Side-chain requirements for a minibinder against a DUF2190 family protein

The binder covers a patch of strands and adjoining loops on a DUF2190 family protein, where aromatic side chains lie among polar and charged groups and exposed backbone. It is a 65-residue minibinder that meets this surface mainly through its second and third helices. All structures here are computed, as is every judgement of binding; nothing is measured.

Target sequence: MAKNQRYTHNRHISLTAPAGGAVSGNPYKIGQYVGVAQTSAAAGEKFTLWLDGSYDLTVTGTLTEGQAVYITGANALTATATGNYPFGVANAAKGTGSGVVEVAPFGKITNTAAL

Starting binder sequence: SRAFFYKYFSKKAVNQIFDVFDFSKKHGISVEETYEVVLDVARNHGFSVKSIRKKIYREVKRELH

Predicted structure:
């Protein structure tokens, strides 16, 4: 084992909560990290973000199984790619409008919004 | 229980520790990985855990059981 290894895997990371804070169970993009908050924290305080697994999350827009899910600057999940950042994959289909669907976050992304 | 953690940690830290337990129970996270996050939460709030590590581990096991 390398002497500088902190964890054998990186399924979670301690990060600074964004403006508006972090709420346990909600999705967040923090720089290149996308995931689901394990803990709640006020803005500027540390919280734990989980980068893998899958979660029942509210997403706006029609999705098919395996379709990319995007995250807005306000940390809302959407099927709409343009102007938003990659978040993860829908593990099931969902009809129109806002609704809950199982989503698997990518964990780490490029910080390039979709066009 | 929360009473155990209140002996050593602030209300804010204990609230986050119980968020960790709730998440771990819901998603089947191991005792070992849950313990790692609990220690991180304590350190993020500025608390030393060196003298109570074994007590914390035992309490994590109890909470997830």
């Amino acid at each position: 084992m390398a002497k500088n290894q902190r964890y054998t895997h990186n399924r979670h990371i301690s990060l600074t909560a964004p403006a508006g804070g972090a709420v346990s169970g909600n999705p967040y993009k923090i720089g290149q990290y996308v995931g689901v908050a394990q803990t709640s924290a006020a803005a500027g305080e540390k919280f734990t973000l989980w980068l893998d697994g899958s979660y029942d999350l509210t997403v706006t827009g029609t999705l098919t199984e395996g379709q990319a899910v995007y995250i807005t600057g306000a940390n809302a999940l959407t099927a709409t790619a343009t102007g938003n950042y990659p978040f993860g994959v829908a593990n099931a289909a969902k009809g129109t409008g806002s609704g809950v669907v199982e989503v698997a976050p990518f964990g780490k992304i490029t910080n390039t919004a979709a066009l | 229980s929360r009473a155990f953690f209140y002996k050593y940690f602030s209300k804010k830290a204990v609230n986050q520790i119980f968020d960790v337990f709730d998440f771990s129970k819901k998603h089947g996270i191991s005792v070992e990985e849950t313990y790692e996050v609990v220690l991180d939460v304590a350190r993020n709030h500025g608390f030393s855990v060196k003298s109570i590590r074994k007590k914390i581990y035992r309490e994590v096991k109890r909470e997830l059981h």

The starting design is the first incumbent, the best design so far, from which each variant is made and against which it is judged.

The variant with aspartate 19 to asparagine, glutamate 36 to lysine and valine 37 to alanine shows greatly reduced predicted binding. In the incumbent, Asp19 on helix 2 rests against target Thr39 and hydrogen-bonds to the Ser40 backbone. On helix 3, Glu36 grazes target Tyr7 and His12, while Val37 lies against target His12 and Thr48. The variant cannot be placed reliably, and the effects of altered charge and reduced bulk cannot be separated.

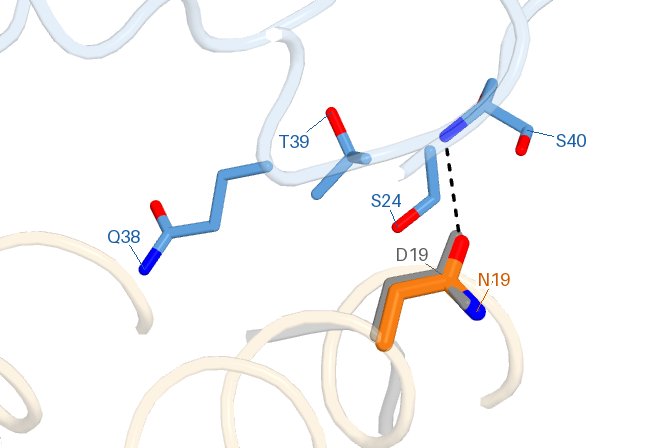
Aspartate 19 (gray) to asparagine (orange), with target Thr39 and Ser40 in blue. Only one of the repeated predictions is pictured each time, with dashes for its possible hydrogen bonds; the text counts only contacts that most of the models share.

Predicted binding, given phenylalanine 23 to valine, drops sharply. Phe23 extends from helix 2 onto target Gln38, Trp50 and Tyr55. No dependable complex emerges with valine, which is probably too short to replace the ring against these aromatic neighbours.

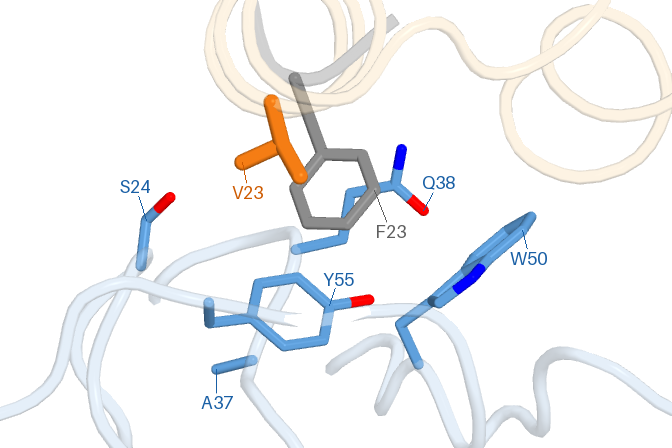
Phenylalanine 23 to valine, with target Gln38, Trp50 and Tyr55.

When introduced into helix 3, glutamate 33 to aspartate has little effect on modelled binding. The shorter acid loses contact with target His12 and packing against Arg11, but keeps the Arg11 salt bridge and the Trp50 contact. Small gains around binder Phe23 and Ser24 may compensate. The edit is not retained.

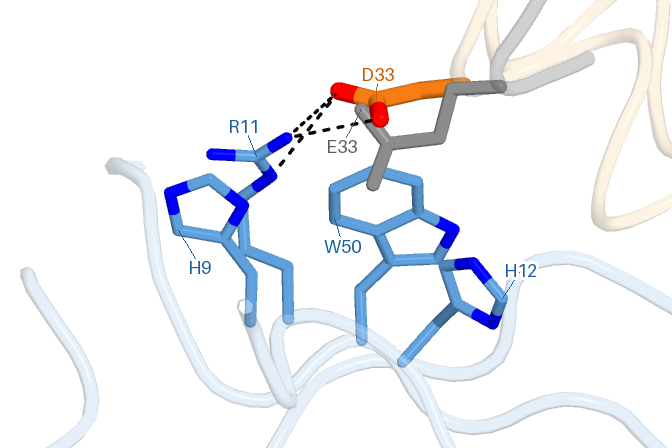
Glutamate 33 to aspartate, with target Arg11, His12 and Trp50.

On this prediction, glutamine 16 to glutamate, valine 20 to lysine and glutamate 36 to phenylalanine would make binding much weaker. On helix 2, Gln16 hydrogen-bonds to the backbone of target Ser40 and Lys46, and Val20 sits against target Gln38. Glutamate lacks the amide's hydrogen-bond donor, and lysine brings charge to a small nonpolar contact. Either could matter, as could binder Phe36, but the variant's placement is too uncertain to tell.

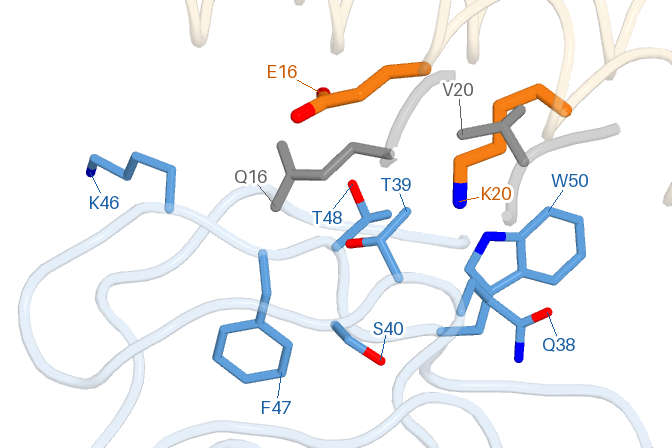
Glutamine 16 to glutamate and valine 20 to lysine, with target Gln38, Ser40 and Lys46.

With lysine 12 to aspartate and glutamine 16 to tryptophan introduced, expected affinity falls steeply. Lys12 on helix 2 forms a salt bridge with target Glu45, which aspartate would likely repel, and tryptophan is unlikely to reproduce the backbone bonds made by binder Gln16. No reliable arrangement is found, and neither edit is isolated.

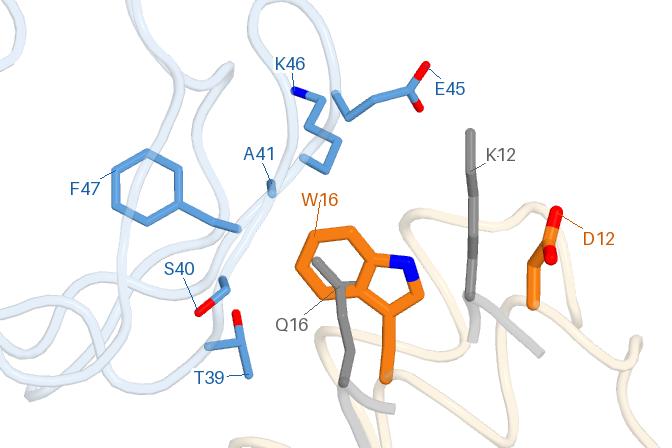
Lysine 12 to aspartate and glutamine 16 to tryptophan, with target Ser40, Glu45 and Lys46.

Combining lysine 12 to glutamine, aspartate 19 to asparagine and isoleucine 29 to aspartate greatly weakens predicted binding. The edits remove the charge paired with target Glu45, neutralise the acid near target Ser40, and put a charge where the binder's loop residue Ile29 leans on target Trp50. Any of these might explain why the model finds no settled complex.

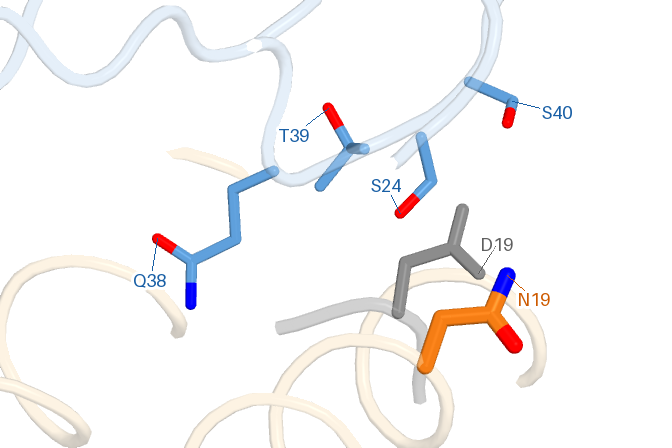
Aspartate 19 to asparagine, with target Gln38, Thr39 and Ser40.

The serine 24 to aspartate variant shows essentially unchanged computed binding. Ser24 on helix 2 only brushes target Gln38, whereas aspartate hydrogen-bonds to it. The cost of drawing a charge out of water may offset the new bond, and the starting design remains the incumbent.

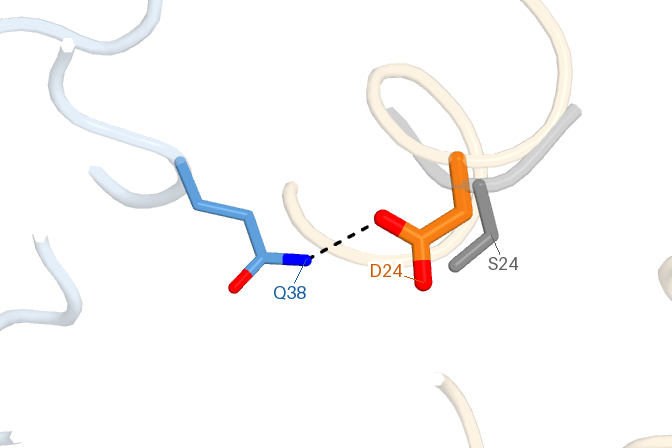
Binder serine 24 to aspartate, with target Gln38.

Modelled binding, given glutamate 33 to arginine, drops. Binder Glu33 pairs with target Arg11, so the edit brings two positive groups together. Repulsion is a plausible cause, although the new side chain's position is uncertain.

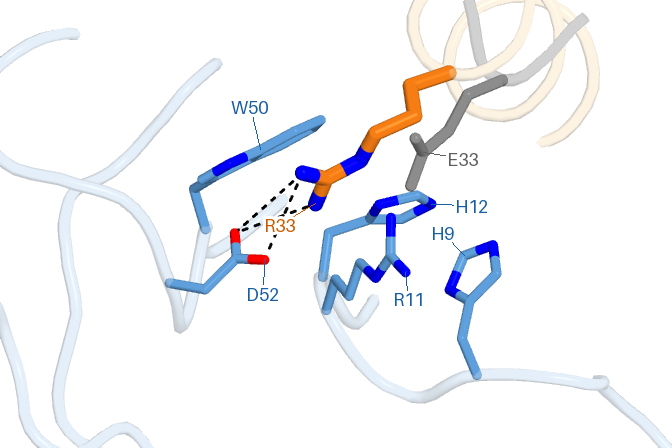
Glutamate 33 to arginine, with target Arg11, His12 and Trp50.

When introduced together, alanine 13 to threonine, histidine 27 to tyrosine and serine 51 to lysine greatly improve predicted binding. Binder positions 13, in helix 2, and 51, in a loop, make no persistent target contact before or after. Tyr27 on helix 2 lies against target Tyr55 as histidine does, but offers a larger ring. Elsewhere, binder Phe23 gains contact with target Val36 and Ala37, binder Ser24 bonds to target Gln38, and binder Glu33 leaves target His12. Similar shifts accompany Asp33 without benefit, so contacts do not fully explain the gain, and no single edit can be credited. All three pass into the new incumbent.

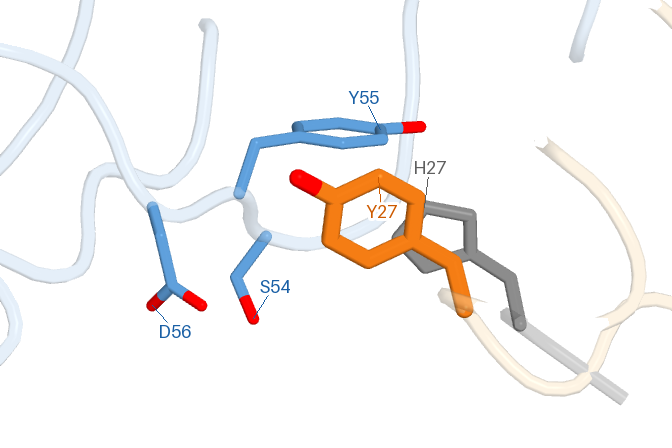
Histidine 27 to tyrosine, with target Ser54, Tyr55 and Asp56.

On this prediction, aspartate 19 to glutamate would make binding stronger. The longer acid keeps its contacts with target Thr39 and the Ser40 backbone, adds a hydrogen bond to the Ser40 side chain, and nestles against target Ser24 and Ser40. The backbone of binder Val20 also gains a bond to target Gln38. The extra methylene seems to supply the reach this target loop requires, and Glu19 is carried forward.

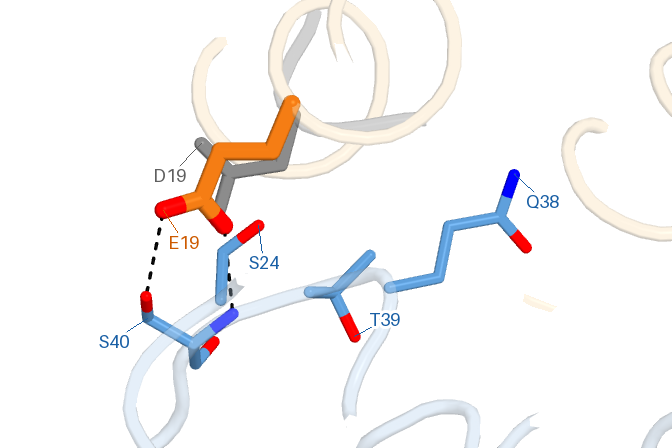
Aspartate 19 to glutamate, with target Ser24, Thr39 and Ser40.

With glutamate 19 to aspartate and glutamate 33 to aspartate introduced, computed affinity falls. Binder Asp19 gives up target Ser24 and the bond to the Ser40 side chain, while binder Asp33 retains target Trp50 and the Arg11 salt bridge. Since Asp33 alone is neutral in the starting design, position 19 is the likelier cause.

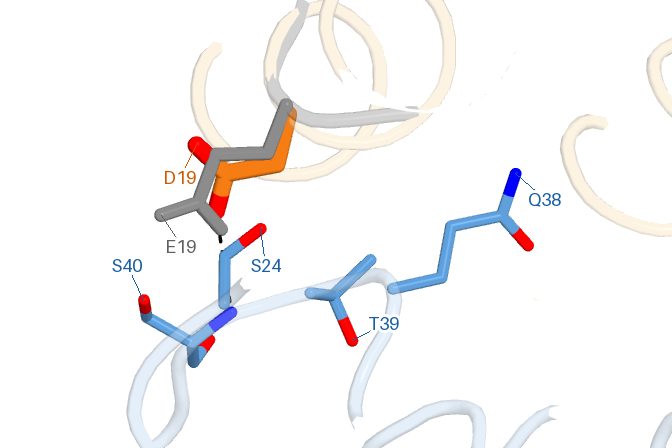
Glutamate 19 to aspartate, with target Ser24, Thr39 and Ser40.

Changing aspartate 40 to glycine weakens predicted binding. Asp40 on helix 3 only skims target His12; glycine makes no lasting contact, and binder Glu36 loses its hydrogen bond to that histidine. Glycine's flexibility may loosen the helix.

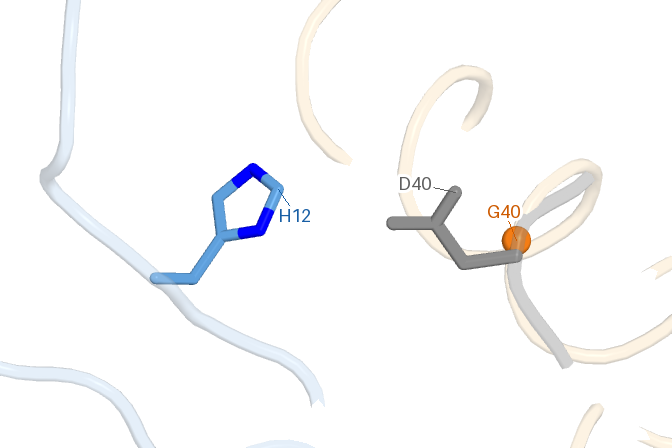
Aspartate 40 to glycine, with target His12.

The variant with glutamate 19 to aspartate and phenylalanine 21 to isoleucine shows reduced modelled binding. The shorter acid again forfeits its bond to the side chain of target Ser40. Neither residue at binder position 21 engages the target steadily, yet binder Glu36 and Val37 lose target His12 and Gln38, respectively, perhaps through altered packing between the helices.

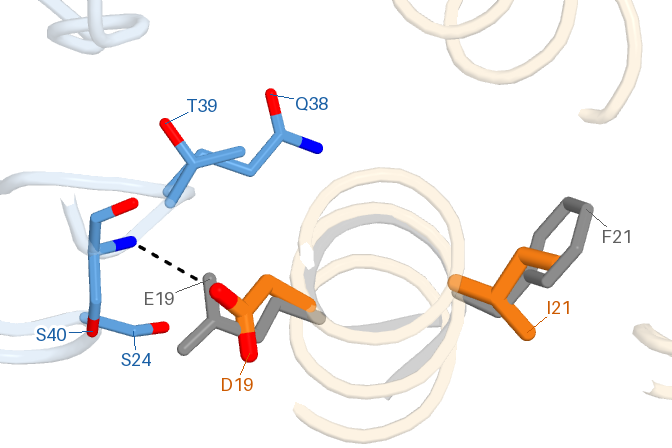
Glutamate 19 to aspartate and phenylalanine 21 to isoleucine, with target Gln38, Thr39 and Ser40.

Expected binding, given valine 37 to methionine and aspartate 40 to glutamine, drops markedly. The incumbent's Val37 fits among target His12, Gln38 and Thr48, whereas its Asp40 is peripheral. Methionine may crowd the valine's site, but the variant yields no trustworthy complex and glutamine could contribute.

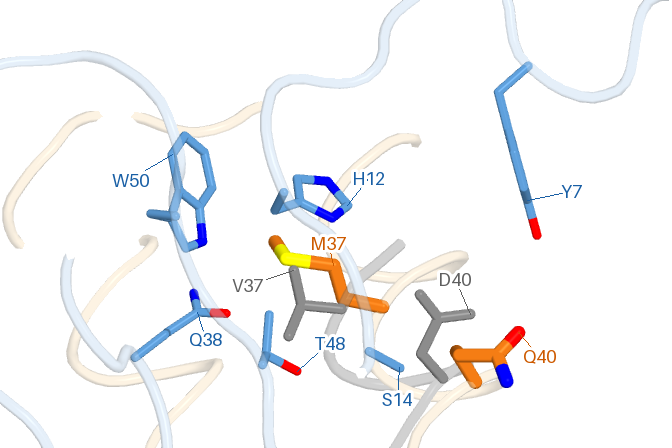
Valine 37 to methionine and aspartate 40 to glutamine, with target His12, Gln38 and Thr48.

When introduced together, asparagine 15 to serine, glutamate 19 to aspartate and glutamate 36 to tyrosine impair predicted binding. Binder position 15 has no consistent target partner either way. Binder Asp19 lacks the bond to the side chain of target Ser40, and Tyr36 lacks glutamate's bond to target His12. Binder Val20 and Val37 also lose interactions with target Gln38, so the cost may be shared.

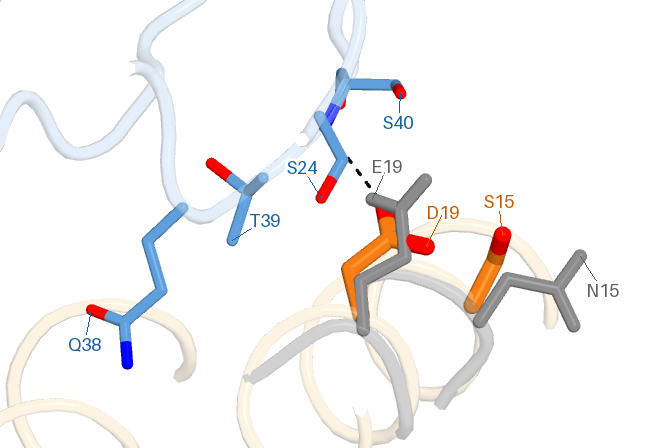
Glutamate 19 to aspartate and asparagine 15 to serine, with target Ser24, Thr39 and Ser40.

On this prediction, glutamate 33 to methionine with phenylalanine 47 to tyrosine would make binding stronger. Binder Met33 surrenders the salt bridge but lies against target His9, Arg11 and Trp50, and binder Glu36 gains a bond to target His9. A flexible nonpolar chain plausibly suits these rings and the arginine's aliphatic stem. Binder loop position 47 makes no regular target contact in either form, though an indirect contribution remains possible. Both edits are kept.

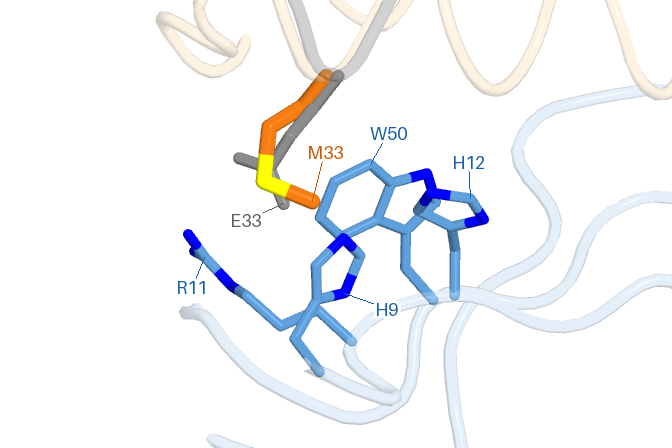
Glutamate 33 to methionine, with target His9, Arg11 and Trp50.

This last incumbent is the best design overall, with a confidently modelled interface and far better predicted binding than the start.

Final binder sequence: SRAFFYKYFSKKTVNQIFEVFDFSKKYGISVEMTYEVVLDVARNHGYSVKKIRKKIYREVKRELH

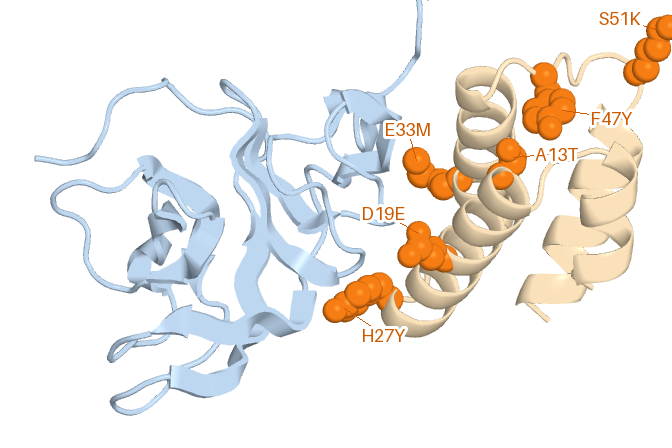
The final complex, with the target pale blue, the binder pale orange and side chains that differ from the start as orange spheres.

The predictions favor an aromatic centre, with binder Phe23 against target Val36, Ala37, Gln38, Trp50 and Tyr55. Beside it, binder Tyr27 meets target Tyr55 and bonds to the Asp56 backbone, nonpolar binder Ile29 and Met33 cover target Trp50, and compact binder Val37 fits against target His12 and Thr48. Around these they favor polar groups of suitable reach: Glu19 for target Ser40, Gln16 for the target backbone, Lys12 for target Glu45, and Glu36 for target His9 and His12. Among these preferences, only Phe23 and Glu19 rest on single edits; the others come from combined changes. The predictions argue against shortening binder residues 19 or 23, placing a positive charge opposite target Arg11, or putting glycine at position 40 of helix 3.